Engineer: The target is a DUF6916 domain-containing protein from Undibacterium, possibly just one domain of it, and the binder is a nanobody.

Target sequence: MNLSAELFQDHLQTSFFIPVQPEEKLELTLNAIQIRPEDQSPYHQFSLFFLCSDELQLQQGSYLLQHSNLPDMQLFLVPVANSGQTYTYQASFTIEKSQLG

Starting design: DVQLVESGGGLVQPGGSLRLSCAASGRTFSIYAMGWFRQAPGKAREFVVAIDRDGSTNDAVSLEGRFTISRDNAKNTVYLQINSLRPEDTAVYYCASDPWTLYGALDFEGFYDYWGQGTLVTVSS

Folding the sequences together gives this model.
Amino acid sequence: MNLSAELFQDHLQTSFFIPVQPEEKLELTLNAIQIRPEDQSPYHQFSLFFLCSDELQLQQGSYLLQHSNLPDMQLFLVPVANSGQTYTYQASFTIEKSQLG
Amino acid sequence: DVQLVESGGGLVQPGGSLRLSCAASGRTFSIYAMGWFRQAPGKAREFVVAIDRDGSTNDAVSLEGRFTISRDNAKNTVYLQINSLRPEDTAVYYCASDPWTLYGALDFEGFYDYWGQGTLVTVSS
């Protein structure tokens, strides 16, 4: 499967899950997608922003994300904001345009 | 480079209305998300309202629809209409711009790379 921003656009405001223990999962909501404007770059660049309202705060790192309508994927998440107990995590992508189908 | 210049702030009475303007220069206005944020004395900056490149708007629910954004691409200008002004609306109002294509929620200030210097709105008590 080729990763692109279009893959995620239909899944805005839906839940992704990170397994944190056997039988326990952390729930993240895909809140926003930010896409670098089209130019002559050979790269398609975009970021996903996830909200999580859990007391558990993720450290920066690679996590398995699960979604009912997407294959499991490993994403590198960076915490970029918090407001009360709501945390925002960013995953950024740089994809060669030649690998998009 | 992008420059954003707010105008239209001032002193108003409670219950009144005010229209703020944000003039943008140095870019193609129609491809950017534009937003308004405000900062009351001693408080964190908070989201007010935004408009995306396609004209869809998103506003802070706590403001009860009293704040309306619009854009005029011919003038490279975005407007904030503020109605039914209350003393708690006293704040410095900032215009902000996201130079990328943004989908989903528009209310995270970290999406916006360009900011104006702000215009003060004071609502007398």
């Amino acid at each position: 499967m080729n990763l692109s921003a279009e893959l995620f656009q239909d899944h805005l405001q839906t839940s992704f899950f990170i397994p944190v223990q056997p039988e326990e999962k952390l729930e993240l909501t895909l809140n926003a997608i930010q896409i670098r404007p089209e130019d002559q770059s050979p790269y398609h660049q975009f970021s996903l922003f996830f909200l999580c309202s859990d007391e558990l705060q993720l450290q920066q790192g690679s996590y398995l994300l699960q979604h009912s309508n997407l294959p499991d994927m490993q994403l590198f998440l960076v915490p970029v904001a918090n407001s009360g107990q709501t945390y925002t995590y960013q995953a950024s992508f740089t994809i060669e345009k030649s690998q998009l189908g | 480079d992008v420059q954003l210049v707010e105008s239209g702030g001032g002193l108003v009475q409670p219950g009144g209305s005010l229209r703020l303007s944000c003039a943008a220069s140095g870019r193609t206005f129609s491809i950017y998300a534009m937003g308004w944020f405000r900062q009351a004395p001693g408080k964190a900056r908070e989201f007010v309202v935004a408009i995306d490149r396609d004209g869809s708007t998103n506003d802070a629910v706590s403001l009860e629809g009293r704040f309306t954004i619009s854009r005029d691409n011919a003038k490279n200008t975005v407007y904030l209409q503020i109605n039914s002004l209350r003393p708690e609306d006293t704040a410095v109002y900032y215009c902000a711009s996201d130079p990328w294509t943004l989908y989903g929620a528009l209310d995270f200030e970290g999406f916006y790379d360009y900011w104006g210097q702000g215009t003060l709105v004071t609502v007398s008590s």

How does the design sit?

Analyst: Every structure and outcome here is a model's prediction, untested by experiment. Numbering runs sequentially along each chain, without an antibody scheme.

The binder's CDR3 loop lies along a target strand, with Thr101, Tyr103 and Ala105 making backbone hydrogen bonds to target Ile35, Ile33 and Asn31, respectively. Binder Trp100 covers target residues Gln34 to Pro37, while Asp98 and Leu102 meet target Gln34. Phe108 and Phe111 share the target's Phe49.

Engineer: Taking substitutions in the binder one trial at a time, should I expect Phe108 to Gln with Phe111 to Trp to boost binding?

Analyst: No, expect a large decline. Phe108 rests against target Phe49, Val80 and Ala81, and Phe111 against target Ala32 and Phe49. The variant has no reliable pose. Polar glutamine may suit this greasy patch poorly, or tryptophan may crowd it.

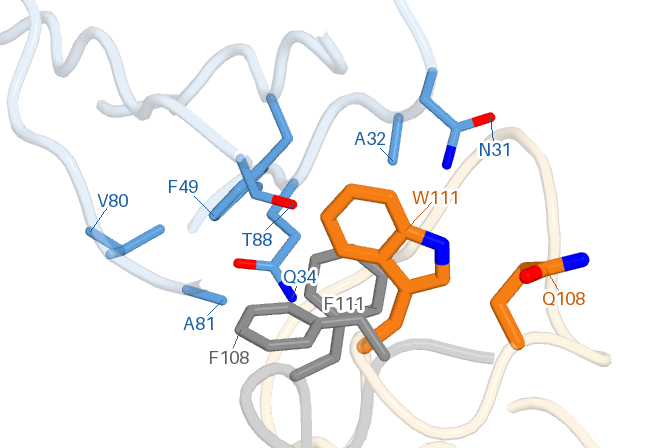
Phe108 to Gln and Phe111 to Trp near target Phe49 and Val80, with old side chains gray, new ones orange and target residues blue. These views use one predicted model apiece and draw its polar contacts as dashes; the description keeps to bonds found in a majority of the models.

Engineer: Would the Tyr103 to Leu variant be preferred over the baseline?

Analyst: No, the baseline is predicted to bind better. Tyrosine lies against target Gln9 and Ile35, and with leucine the placement becomes uncertain. The ring's broad surface may help steady this version of the loop.

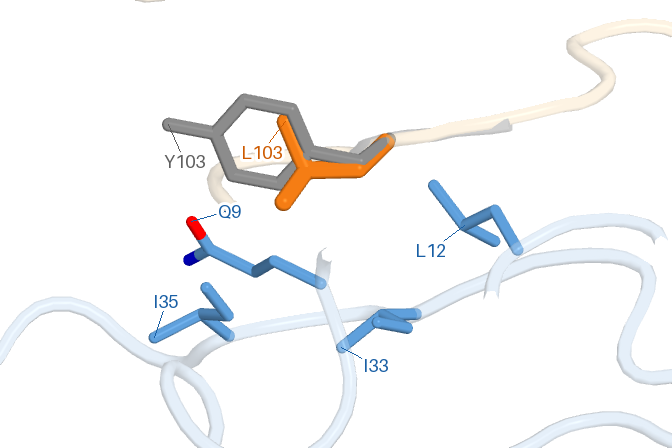
Tyr103 to Leu near target Gln9 and Ile35.

Engineer: Is Leu102 to Ile with Gly104 to Lys likely to strengthen binding?

Analyst: No, it probably weakens it greatly, and no clear pose emerges. Leu102 touches target Gln34, while Gly104 skims target Leu12, Asn31 and Ala32. Lysine may not fit there, though isoleucine's branching could also be responsible.

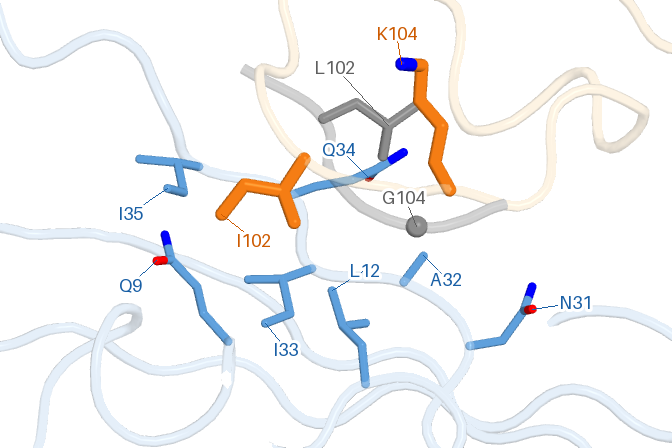
Leu102 to Ile and Gly104 to Lys near target Leu12, Asn31 and Gln34.

Engineer: Categorise Trp100 to Phe: affinity-enhancing, affinity-reducing or affinity-neutral.

Analyst: Affinity-reducing, by prediction. Phenylalanine reaches the same target stretch, Gln34 to Pro37, so the contacts don't explain the drop. Tryptophan's larger ring may simply cover it better.

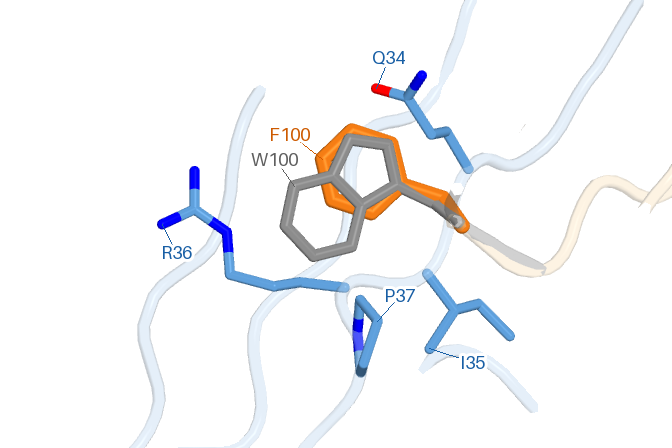
Trp100 to Phe near target Gln34, Arg36 and Pro37.

Engineer: Evaluate Trp100 to Ile with Thr101 to Arg against the baseline.

Analyst: It probably underperforms by far, with no dependable pose. Losing the ring could uncover target Gln34 to Pro37, and arginine brings charge beside the nonpolar target Ile35, where Thr101 pairs its backbone. Either could matter.

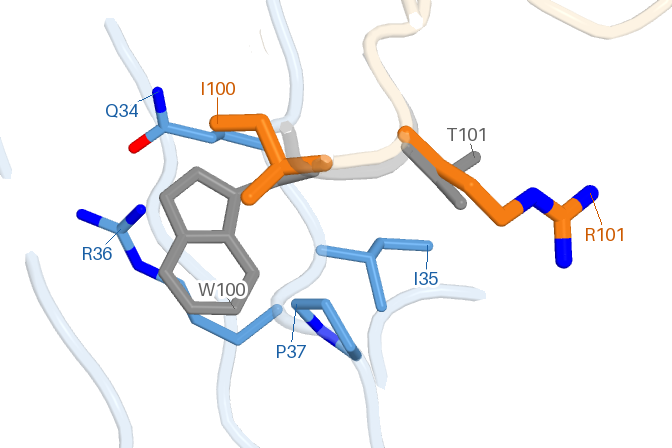
Trp100 to Ile and Thr101 to Arg near target Ile35 and Pro37.

Engineer: Should I expect Thr101 to Ile with Ala105 to Ser to boost binding?

Analyst: Yes, a boost is likely, and this becomes the baseline. Both positions keep their backbone bonds. Isoleucine adds nonpolar contact with target Ile35 and Pro37, and serine's hydroxyl adds a hydrogen bond to target Asn31. Either or both may account for the gain.

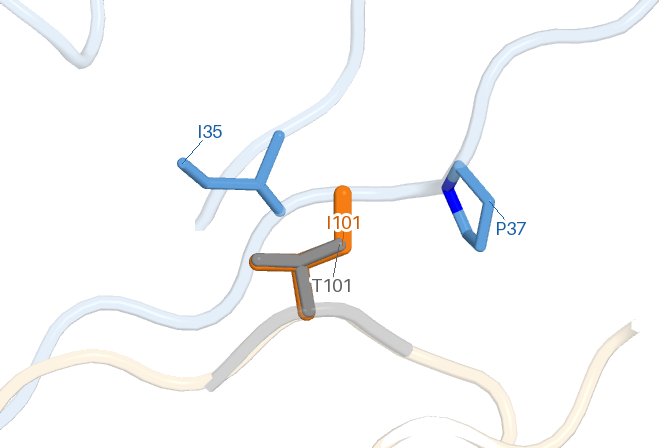
Thr101 to Ile near target Ile35 and Pro37.

Engineer: Would Leu102 to Phe with Phe108 to Ile be preferred?

Analyst: No, the baseline is expected to bind far better, and the variant cannot be placed reliably. A ring at 102 may crowd target Gln34, or isoleucine may fall short of target Ala81, which Phe108 touches.

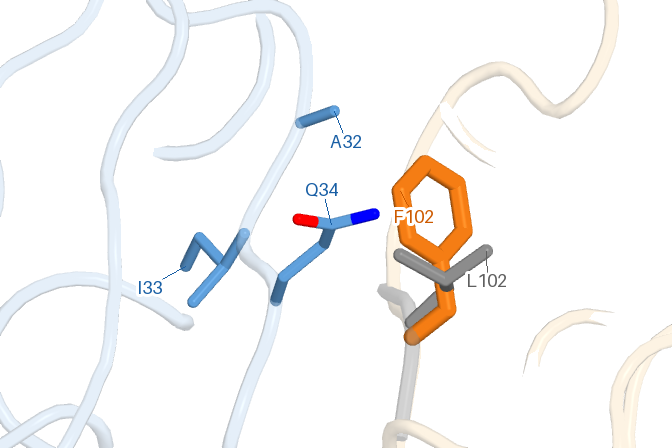
Leu102 to Phe near target Ala32, Ile33 and Gln34.

Engineer: Is Ser105 to Thr with Asp107 to Tyr likely to strengthen binding?

Analyst: No, it probably weakens it sharply, leaving the pose unresolved. Ser105 bonds to target Asn31, whereas Asp107 has no lasting target contact. Added bulk at either position might distort the loop.

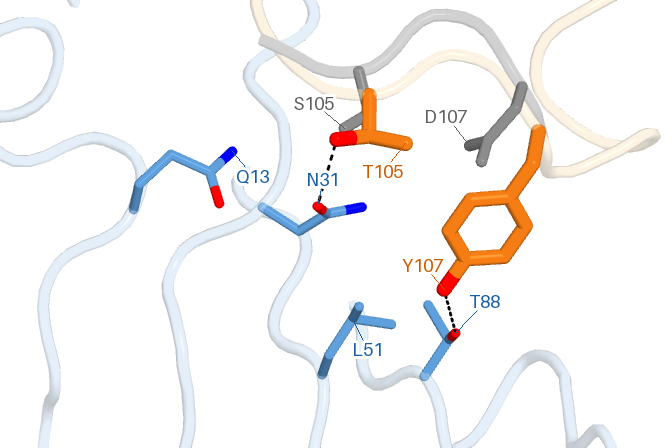
Ser105 to Thr and Asp107 to Tyr near target Gln13, Asn31 and Leu51.

Engineer: Categorise Pro99 to Gly with Phe108 to Tyr.

Analyst: Affinity-enhancing in the prediction, so both carry forward. Tyr108 keeps the contact with target Ala81 and adds a hydrogen bond to target Val80's backbone, a plausible use for its hydroxyl. Position 99 only grazes target Pro37, before and after. Binder Trp100 also gains contact with target Phe46, and Phe111's backbone bonds to target Gln34.

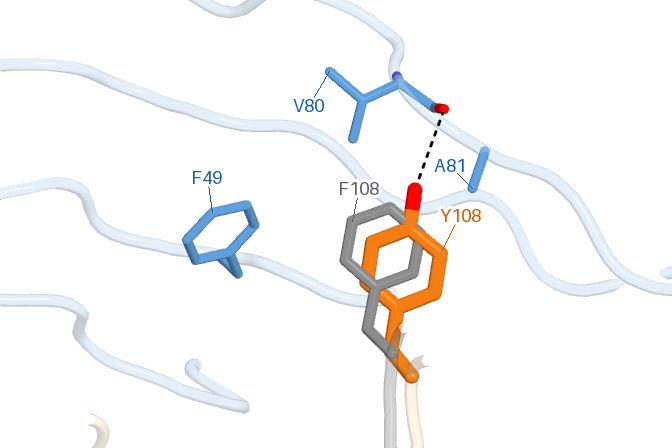
Phe108 to Tyr near target Phe49, Val80 and Ala81.

Engineer: Evaluate Leu102 to Phe with Phe111 to Arg.

Analyst: It probably falls far below the baseline, with no trustworthy pose. Arginine replaces a ring lying on target Ala32 and Phe49 with a charge, plausibly a poor match. Leu102 only brushes target Ala32 to Gln34, but phenylalanine there remains a suspect too.

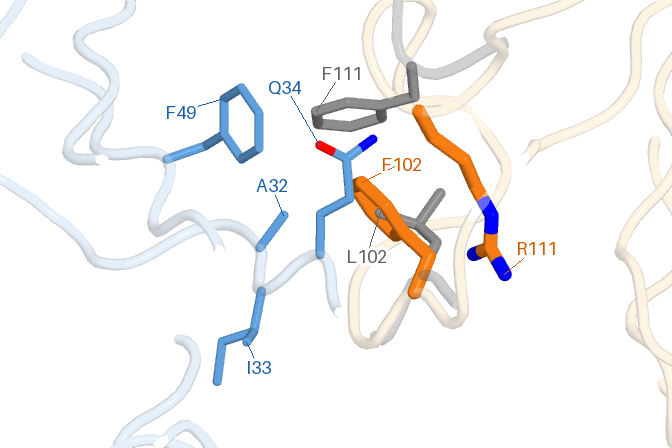
Leu102 to Phe and Phe111 to Arg near target Ala32, Gln34 and Phe49.

Engineer: Should I expect Tyr103 to Trp with Ser105 to Thr to boost binding?

Analyst: No, expect a decline. Tryptophan keeps tyrosine's contacts and extends to target Ala5 and Glu6, while threonine retains serine's bonds to target Gln13 and Asn31. The contacts leave the loss unexplained: touching more of the target need not help.

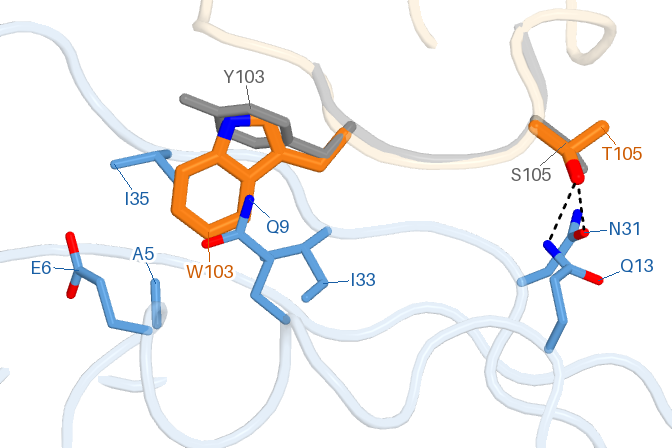
Tyr103 to Trp and Ser105 to Thr near target Glu6, Gln9 and Asn31.

Engineer: Would Tyr103 to Asp be preferred?

Analyst: No, the baseline is predicted to bind much better, and the variant has no settled pose. Short, charged aspartate presumably cannot replace the ring's cover over target Gln9 and Ile35.

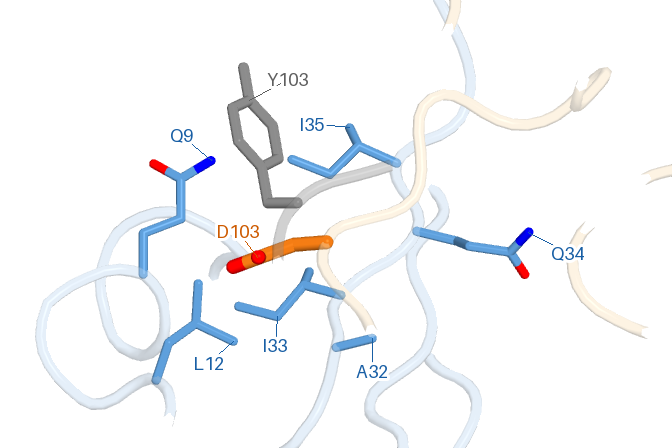
Tyr103 to Asp, laid onto the earlier design's pose, near target Gln9 and Ile35.

Engineer: Is Ser105 to Thr with Phe111 to Leu likely to strengthen binding?

Analyst: No, it probably weakens it greatly. Thr105 keeps only a backbone bond to target Asn31, and Leu111 holds target Phe49 but trades Ala32 for Gln34. Binder Tyr108 also loses its bond to target Val80, suggesting the loop shifts unfavorably despite some new contacts.

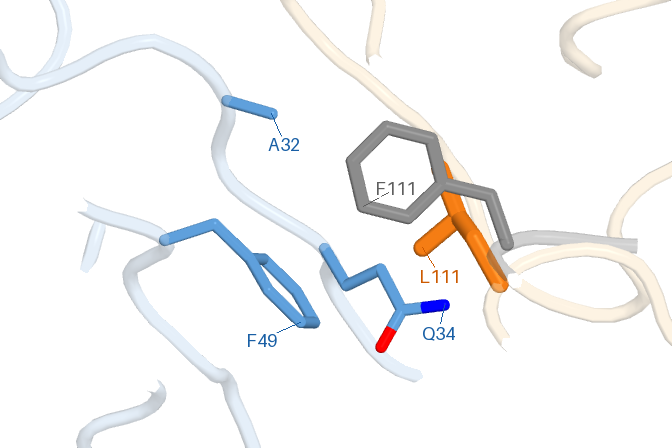
Phe111 to Leu near target Ala32, Gln34 and Phe49.

Engineer: Categorise Asp98 to Asn with Ile101 to Val.

Analyst: Affinity-reducing, as modelled. Asn98 drops the hydrogen bond to target Gln34. The shorter Val101 keeps its backbone pairing but no longer reaches target Pro37, which binder Tyr32 also leaves. This trial cannot separate those losses.

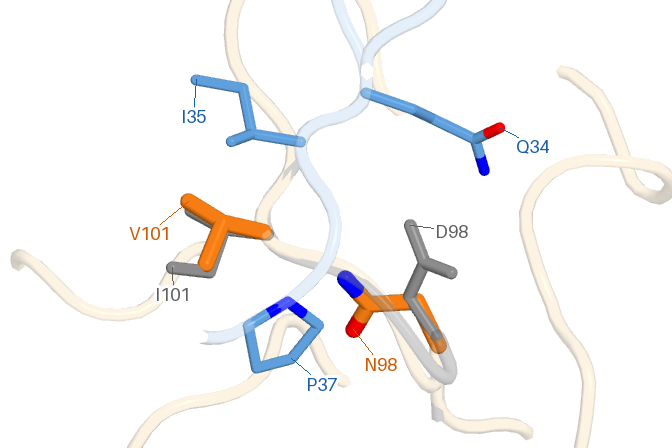
Asp98 to Asn and Ile101 to Val near target Gln34, Ile35 and Pro37.

Engineer: Evaluate Asp98 to Thr.

Analyst: It probably outperforms the baseline, and replaces it. Threonine also gives up the bond to target Gln34, so that bond appears dispensable. Binder Leu102 gains contact with target Gln34, and Tyr108 with target Phe49, while Trp100 leaves target Pro37, Gln45 and Phe46. The benefit may come indirectly, through how the loop settles.

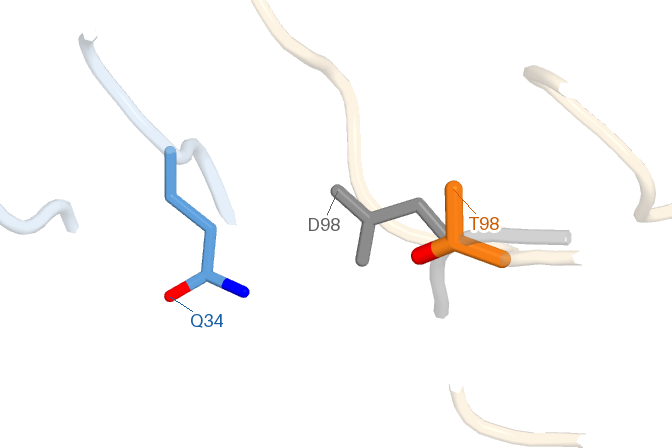
Asp98 to Thr near target Gln34.

Engineer: Should I expect Trp100 to Ile with Ser105 to Thr to boost binding?

Analyst: No, expect a steep decline. Ile100 still meets target Gln34 to Arg36, and Thr105 adds hydrogen bonds to target Gln13 and Asn31. However, binder Leu102 loses target Gln34, and Tyr108 loses target Phe49 and its Val80 bond. Either substitution might unseat the rest of the loop.

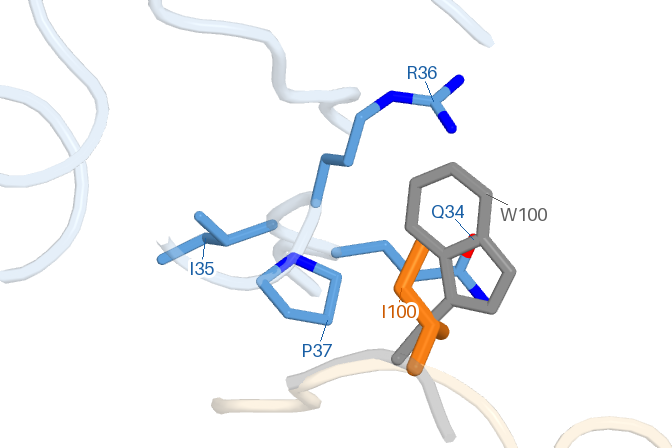
Trp100 to Ile near target Gln34, Ile35 and Arg36.

Engineer: Would Tyr32 to Thr with Gly104 to Tyr be preferred?

Analyst: No, the baseline is expected to bind far better, and the variant's pose is undetermined. Binder Tyr32, in CDR1, has no persistent target contact here but might support CDR3. Gly104 lies close to target Leu12, Asn31 and Ala32, where a ring may lack room.

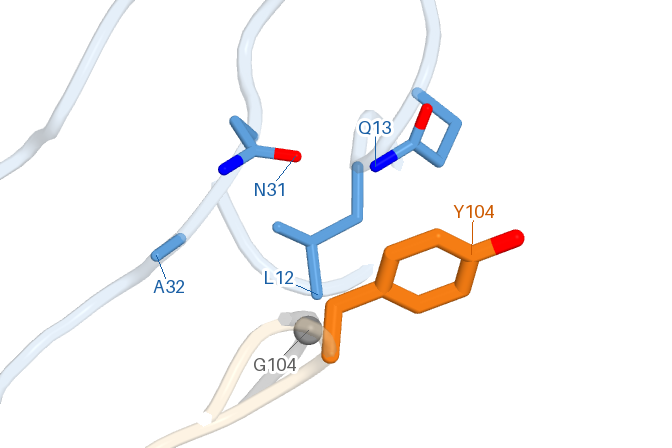
Gly104 to Tyr near target Leu12, Asn31 and Ala32.

Engineer: Is Tyr103 to Leu likely to strengthen binding on this baseline?

Analyst: No, it is probably neutral, so tyrosine stays. Leucine now preserves the contacts with target Gln9 and Ile35 and the backbone bond to Ile33. The intervening substitutions may have made the loop less dependent on the ring.

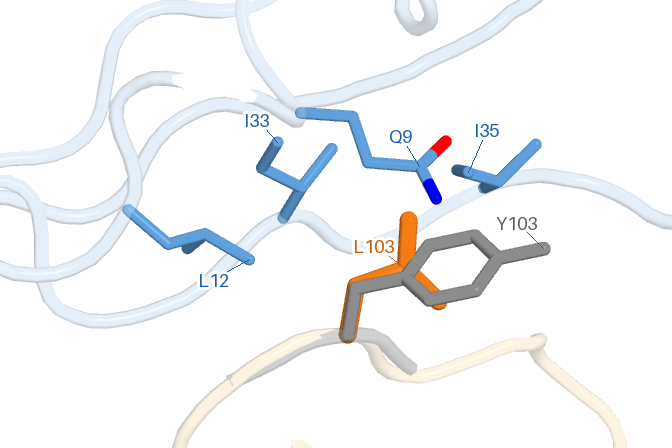
Tyr103 to Leu near target Gln9, Ile33 and Ile35.

Engineer: Categorise Gly99 to Pro.

Analyst: Predicted to be affinity-neutral, so glycine stays. Either residue merely grazes target Pro37. This suggests Tyr108 drove the earlier paired gain, although the background has since changed.

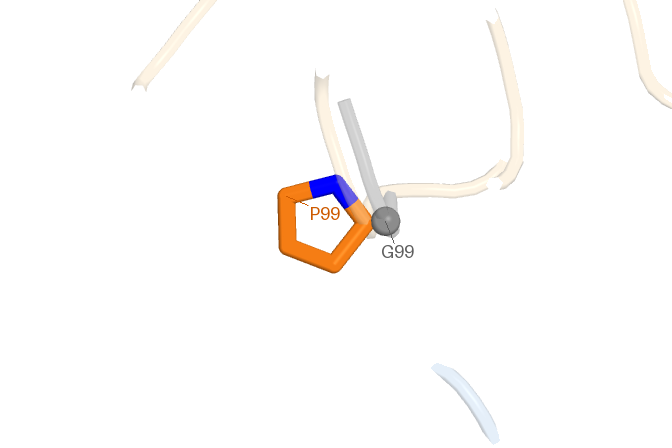
Gly99 to Pro, with no target residue close enough to be drawn.

Engineer: Which design is best overall?

Analyst: The one carrying Asp98 to Thr, Pro99 to Gly, Thr101 to Ile, Ala105 to Ser and Phe108 to Tyr. It is predicted to bind far better than the start, with a confidently modelled interface.

Final design: DVQLVESGGGLVQPGGSLRLSCAASGRTFSIYAMGWFRQAPGKAREFVVAIDRDGSTNDAVSLEGRFTISRDNAKNTVYLQINSLRPEDTAVYYCASTGWILYGSLDYEGFYDYWGQGTLVTVSS

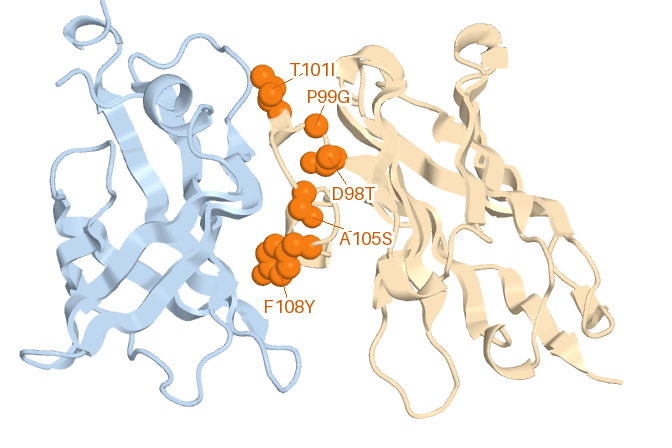
The whole final complex, with the target pale blue, the binder pale orange and side chains that differ from the start as orange spheres.

Engineer: What does this target want from a binder?

Analyst: The predictions favor a loop whose positions 101, 103 and 105 pair their backbones with target Ile35, Ile33 and Asn31. Along it, they favor tryptophan at 100 over target Gln34 to Arg36, nonpolar isoleucine at 101, leucine at 102 and small serine at 105. Position 103 suits tyrosine, or leucine in the later background, but not aspartate. Around target Phe49, they favor phenylalanine at 111 and tyrosine at 108, whose hydroxyl can reach target Val80's backbone. Threonine beats aspartate at 98 without steady target contact.

They argue against shrinking Trp100. They also suggest avoiding side chains at 104, phenylalanine at 102, threonine at 105 and replacements for Phe111, though that evidence comes only from paired substitutions.